# Editing an antibody Fv against acyl carrier protein

Target, acyl carrier protein: MTSALEVVRQEINEQVRQRATAVLMLTSGDPEVEEPNDLGDLDSFSVVQLILSLEDYYQVSLLEDMPTFEGKTFEDLTEFVIERIDRQEAAAEANKAGTAG

Starting Fv, numbered sequentially along each chain: VH: DVQLQESGPSLVKPSQTLSLTCSVTGDSSTYDIWSWIRKFPGNRLEYMGYVVDEEYAYYNPSLKSRISITRDTSKNQYYLDLNSVTTEDTATYYCANGPLDYWGQGTLVTVSA VL: DIVLTQSPATLSVTPGNSVSLSCRASQSVSKILHWYQQKSHESPRLLIKFAHKLQSGIPSRFSGSGSGTDFTLSINSVETEDFGMYFCQQSSVMSQTFGGGTKLEIK

Structure prediction before any mutation:
């Protein structure tokens, strides 16, 4: 039985993989590129473009924290996205609680 | 396709700031990252860095304390500022898109007293 | 930084002959190695991406091979317009680097 957290994780992982493939197609100029296996199959510019695409889609800040990201897999990036979404939501709740009066 | 054109001074004195502009024309809608590269006498190429938007840039660590790369989205331009130049900064400067598919024609900048 | 060492520094060839240019990386860059041509008074021109992907508009006499640390650019039946500088470049990490170049000149 798949938990709600696992469903969200699977959905984010699918977005990461689809967008990674799309970016690689664009930067290589090859519409028949094989799906990349991990981030190591992408050049550094493709990784940045992937991050920008995810920032736009999920409305989260990722790129400024990329220097601290040490993952190599799309699952690692999925967890990074989840963590940033959670952090951003927690900050929004803290700010709302701080100004409620 | 996109076209890039560098502009700025061809001569800069030591200790001054070298400032260059890259003007982008054509279909740039697929490119969010813009790079600067320089070529020294003797054919050595150095990647200097890139800018993504007005808030984020990457700089080559060898230049980090002296370099700034910025953009003005309304003018479709981006800029290189290199502070405290010496004669060792004499080079041909190129702007390019992030993955270096499209390059400007280059501009020679000489640093001399 | 990842050092890219190109050899030979200069390669003299008679048009019609074939050549191979070498690029070695100080550590693995996987297949994330690209080749550029630069003729006198021109900007660099991208030839090959990701070690082997020939770019649109580049003649089929150019080909690339390799992975990891050892890469080769091959030109079958060199033509007079092929003379100039050739550079390899890695972008596997943010601190991208170029090789020192190989000058291809007429024999």

Every structure and effect here was computed, and none was confirmed by experiment.

## Heavy-chain V52I and P99M

In a word, predicted binding with heavy-chain V52I and P99M was worse than for the starting design, the initial baseline. Isoleucine kept valine's contact with target L52 but traded L63 for V48. Proline had grazed target F45, whereas methionine reached T27. These contacts did not explain the drop.

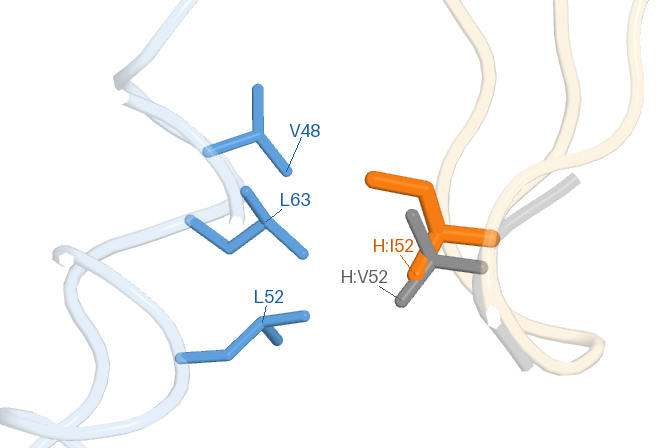
Heavy-chain V52I, with the old side chain gray, the new one orange, and target V48, L52 and L63 blue. The close-ups each come from a single predicted structure, whose polar contacts are dashed; the description keeps to bonds found in a majority of the models.

## Heavy-chain Y56R and light-chain S91Y

Against heavy-chain Y56R with light-chain S91Y, the baseline remained the better predicted binder. Arginine still touched target L63 and formed a salt bridge with target E55. The new tyrosine kept the backbone bonds to target S44 and added D43 and F45, so the cost was not evident from the contacts.

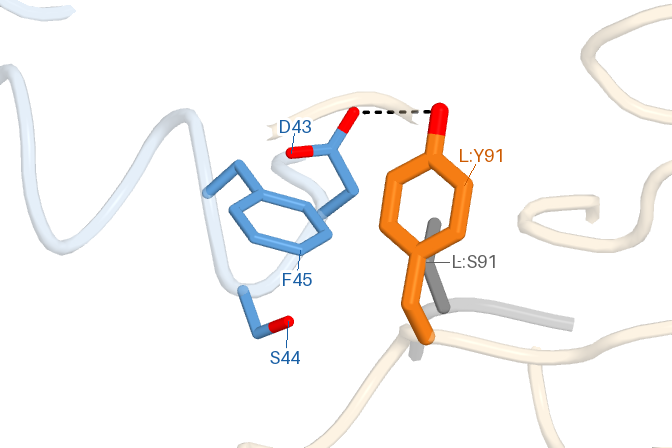
Light-chain S91Y with target D43, S44 and F45.

## Heavy-chain P99F and light-chain S91Y

Binding-wise, the variant with heavy-chain P99F and light-chain S91Y was predicted to be severely impaired. It could not be placed reliably on the target. Possibly the added rings crowded the space around target F45.

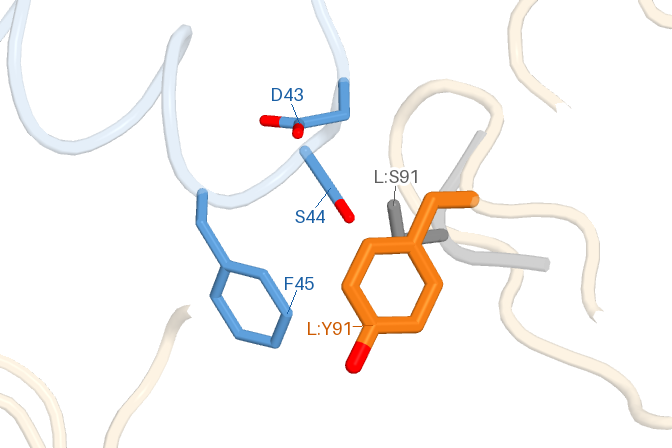
Light-chain S91Y and target D43, S44 and F45.

## Heavy-chain S35I and P99T

For heavy-chain S35I with P99T, expected binding was weaker than the baseline's. Both original residues had only brushed target F45. Isoleucine now rested against it and threonine met target T27, leaving no obvious reason for the loss.

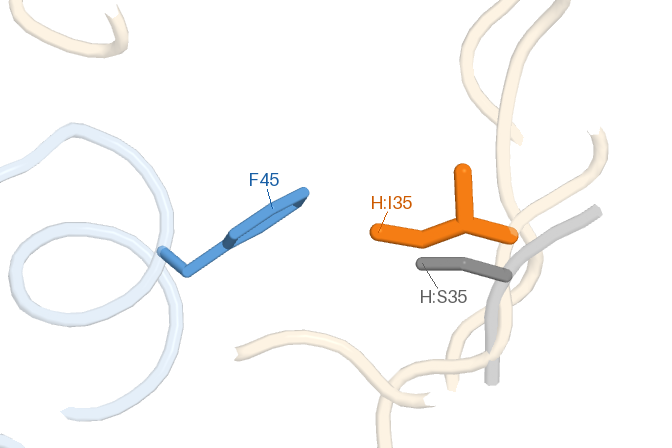
Heavy-chain S35I with target F45.

## Heavy-chain D32Q and light-chain K49N

Given heavy-chain D32Q and light-chain K49N, the variant was expected to bind about as well as the baseline. Glutamine still lay against target L52, and asparagine preserved lysine's hydrogen bond to the target T27 backbone. Neither edit was kept.

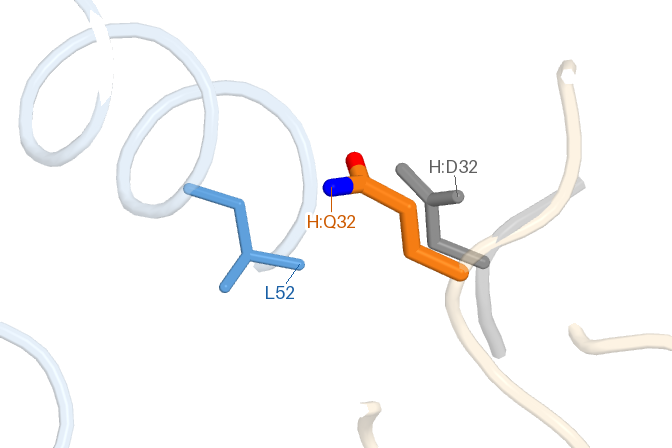
Heavy-chain D32Q with target L52.

## Heavy-chain S35R and light-chain S30I

Put briefly, the prediction for heavy-chain S35R with light-chain S30I was far worse. The serines had skimmed target F45 and G40, respectively, but no dependable complex emerged to show what their replacements did.

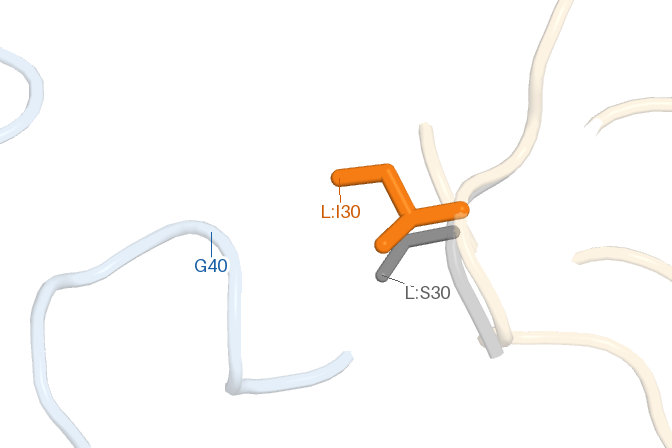
Light-chain S30I, overlaid on the earlier design's pose, with target G40.

## Light-chain K49L

Had light-chain K49L gone ahead, it would have displaced a better predicted binder. Leucine touched target S28, but its side chain could not replace lysine's hydrogen bond to the T27 backbone, a plausible cost. Heavy-chain V52 also lost target L63.

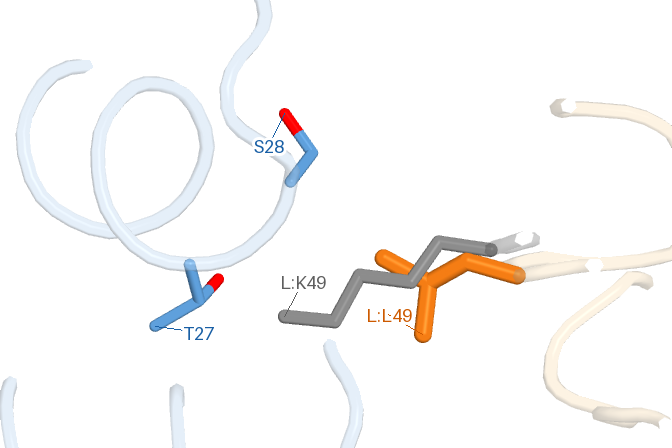
Light-chain K49L with target T27 and S28.

## Heavy-chain G98Y

Modelled binding was impaired by heavy-chain G98Y. Glycine had scarcely reached target F45, while tyrosine contacted T27, D43 and F45 and hydrogen-bonded to D43 and S46. Heavy-chain V52 lost target L63, however, so fitting the ring may have shifted the interface.

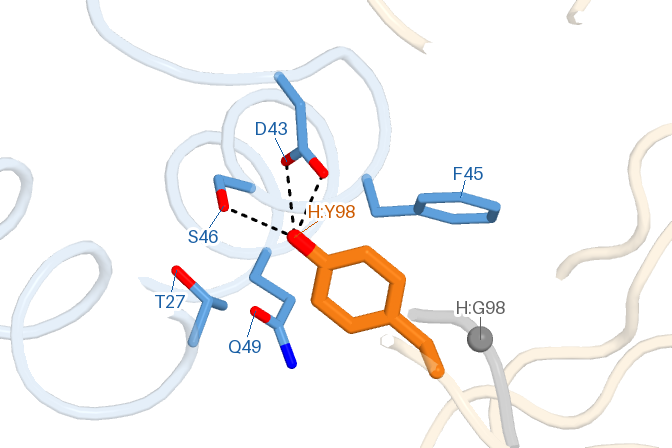
Heavy-chain G98Y with target T27, D43, F45 and S46.

## Heavy-chain Y56K and G98I

With heavy-chain Y56K and G98I, expected binding was far weaker than the baseline's. The edits removed a ring from target L63 and added bulk near target F45, but the resulting placement was too uncertain to interpret.

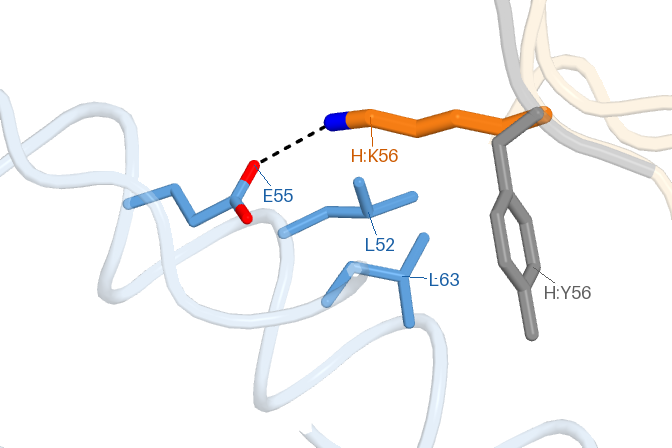
Heavy-chain Y56K with target L52, E55 and L63.

## Heavy-chain P99F and light-chain S91N

Given heavy-chain P99F and light-chain S91N, predicted binding roughly equalled the baseline's, and the starting design stayed. Phenylalanine reached beyond proline to target T27, F45 and Q49. Asparagine kept the backbone bonds to target S44 and hydrogen-bonded to D43. Alongside P99F, it fared much better than tyrosine had, perhaps because it is smaller.

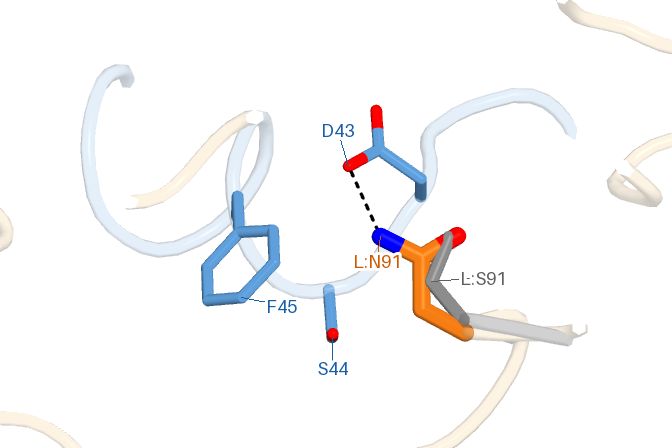
Light-chain S91N with target D43, S44 and F45.

## Heavy-chain D53R

The prediction for heavy-chain D53R was, in a word, better. Aspartate had made no consistent contact, whereas arginine extended from CDR-H2 to lie against target L52 and form a salt bridge with target D56. A long, positive side chain probably suited this hydrophobic patch with its acidic rim. This became the baseline.

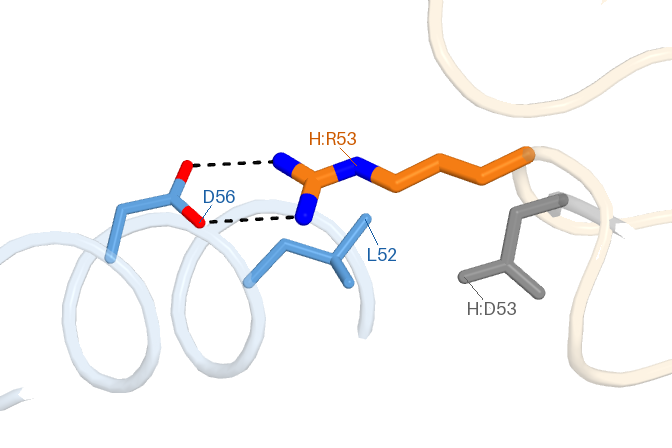
Heavy-chain D53R with target L52 and D56.

## Heavy-chain I33M and light-chain S91D

Once heavy-chain I33M and light-chain S91D went in, the baseline was outperformed in predicted binding. Methionine kept target F45 and V48 and exchanged Q49 for S44. Aspartate hydrogen-bonded to the backbone and side chain of target S44, although it gave up serine's F45 contact and D43 hydrogen bond and put a like charge beside D43. Both edits were carried forward, their separate contributions unresolved.

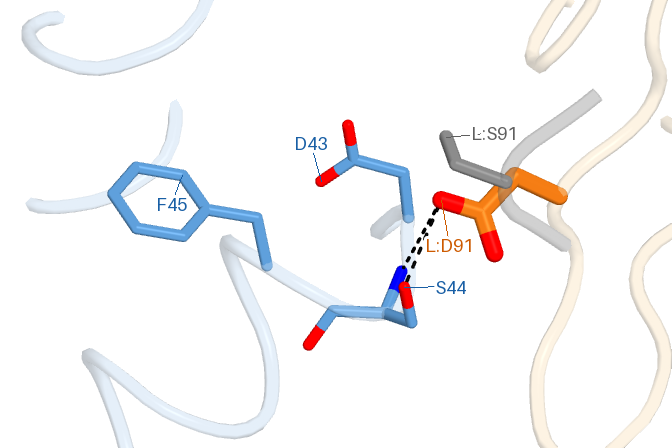
Light-chain S91D with target D43, S44 and F45.

## Light-chain D91A

Binding-wise, light-chain D91A was predicted to impair the new baseline. Alanine removed the like charge beside target D43 but could bond to S44 only through its backbone. Heavy-chain M33, Y50 and Y56 also lost target S44, V48 and M66, respectively. Aspartate's hold on S44 apparently outweighed any repulsion.

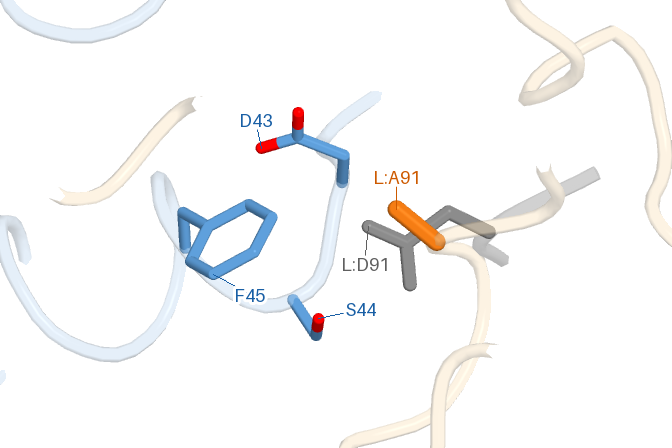
Light-chain D91A with target D43, S44 and F45.

## Light-chain D91P and V93G

For light-chain D91P with V93G, binding was expected to be weaker than the baseline's. Proline, like alanine, offered target S44 only backbone bonding, and glycine gave up valine's packing against target L39. Either could have mattered.

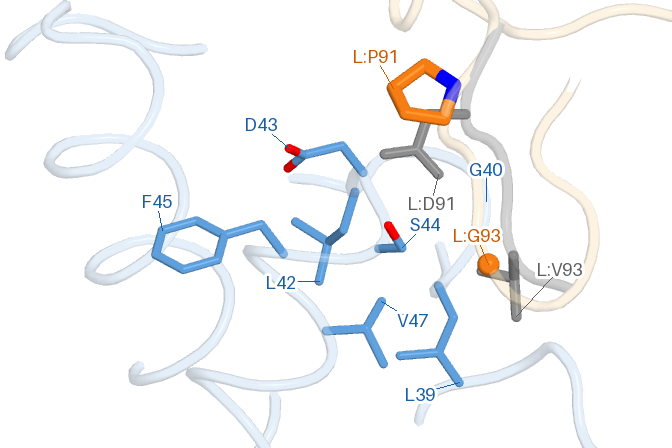
Light-chain D91P and V93G with target L39, L42, D43 and S44.

## Light-chain H34R and K49L

Given light-chain H34R and K49L, the variant was expected to bind much like the baseline, which stayed. Arginine turned histidine's glancing contact with target D43 into a salt bridge. Leucine only brushed target T27 and S28, but lysine itself hardly reached T27 in this baseline, so there may have been little to lose.

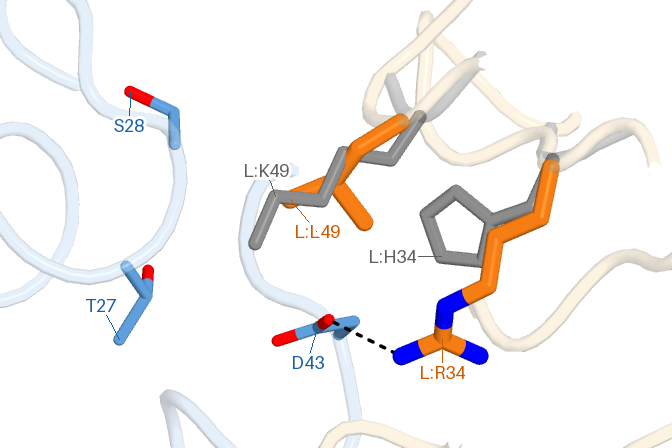
Light-chain H34R and K49L with target T27, S28 and D43.

## Light-chain V93M

One word summed up the prediction for light-chain V93M: neutral. Methionine met target K72 where valine had met L39, seemingly an even trade, and it was not kept.

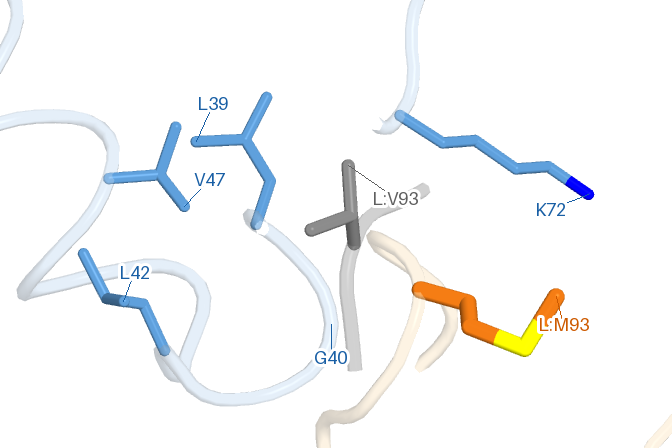
Light-chain V93M with target L39 and K72.

## Heavy-chain V52M and E55L

Against heavy-chain V52M with E55L, the baseline was by far the better predicted binder. Methionine retained target V48 and L63. Leucine removed the like charge near target E55 but lost glutamate's contact with L63. Heavy-chain M33 also came away from target S44 and V48, suggesting a wider disturbance.

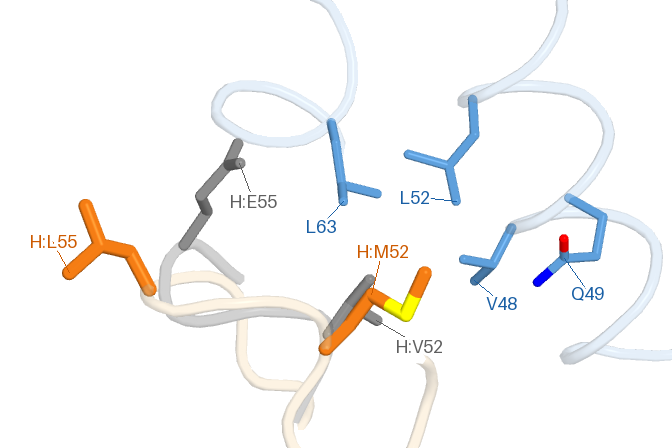
Heavy-chain V52M and E55L with target V48, L52 and L63.

## Light-chain I32V and M94W

Modelled binding was improved by light-chain I32V with M94W. Valine kept isoleucine's contacts with target D41, L42 and D43. Tryptophan reached target F69, where methionine had lacked a stable partner, and light-chain H34 gained a hydrogen bond to target D43. Aromatic packing was a plausible explanation, though neither edit was tried alone. Both were kept.

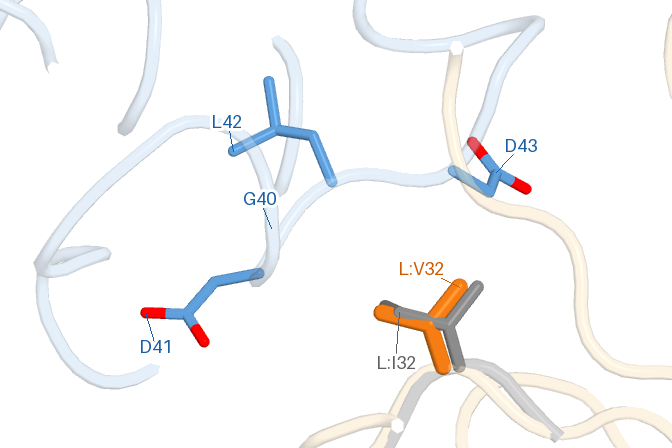
Light-chain I32V with target D41, L42 and D43.

## Heavy-chain I33M and D53R with light-chain I32V, S91D and M94W

The best design carried these edits and was predicted, with a confidently modelled interface, to bind far better than the start.

Final sequence: VH: DVQLQESGPSLVKPSQTLSLTCSVTGDSSTYDMWSWIRKFPGNRLEYMGYVVREEYAYYNPSLKSRISITRDTSKNQYYLDLNSVTTEDTATYYCANGPLDYWGQGTLVTVSA VL: DIVLTQSPATLSVTPGNSVSLSCRASQSVSKVLHWYQQKSHESPRLLIKFAHKLQSGIPSRFSGSGSGTDFTLSINSVETEDFGMYFCQQDSVWSQTFGGGTKLEIK

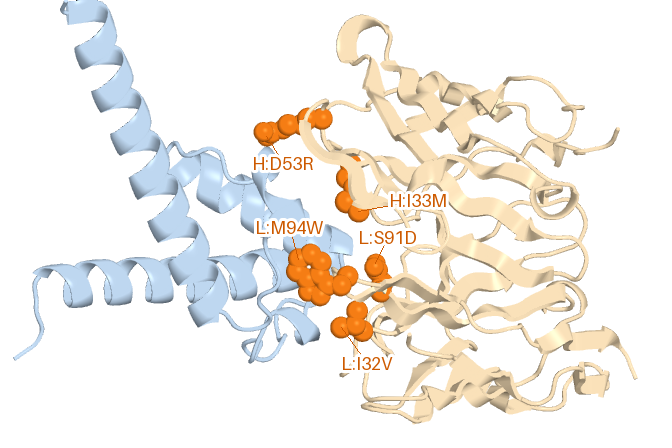
The final complex, with the target pale blue, the binder pale orange and the edited side chains as orange spheres.

## What this target wants

The predictions favored hydrophobic cover over target F45, V48, L52 and L63, supplied largely by heavy-chain M33, Y50, V52, Y56 and P99. At its rim they favored a long, positive side chain, heavy-chain R53, which paired with target D56 initially and target E55 in the final complex.

Along target D41 to S44, they favored compact polar residues, notably light-chain D91 bonding to S44, with light-chain S30 and H34 adding hydrogen bonds and V32 packing alongside. Light-chain aromatics flanked this stretch, F50 against target L24 and S28, and W94 against target F69.

They disfavored alanine at light-chain 91 and tyrosine at heavy-chain 98, as well as leucine at light-chain 49 when it cost a hydrogen bond. Other warnings came only from paired edits: tyrosine or proline at light-chain 91, extra bulk at heavy-chain 35 or 52, and positive charge at heavy-chain 56. Adding contacts or removing a like charge did not reliably improve predicted binding.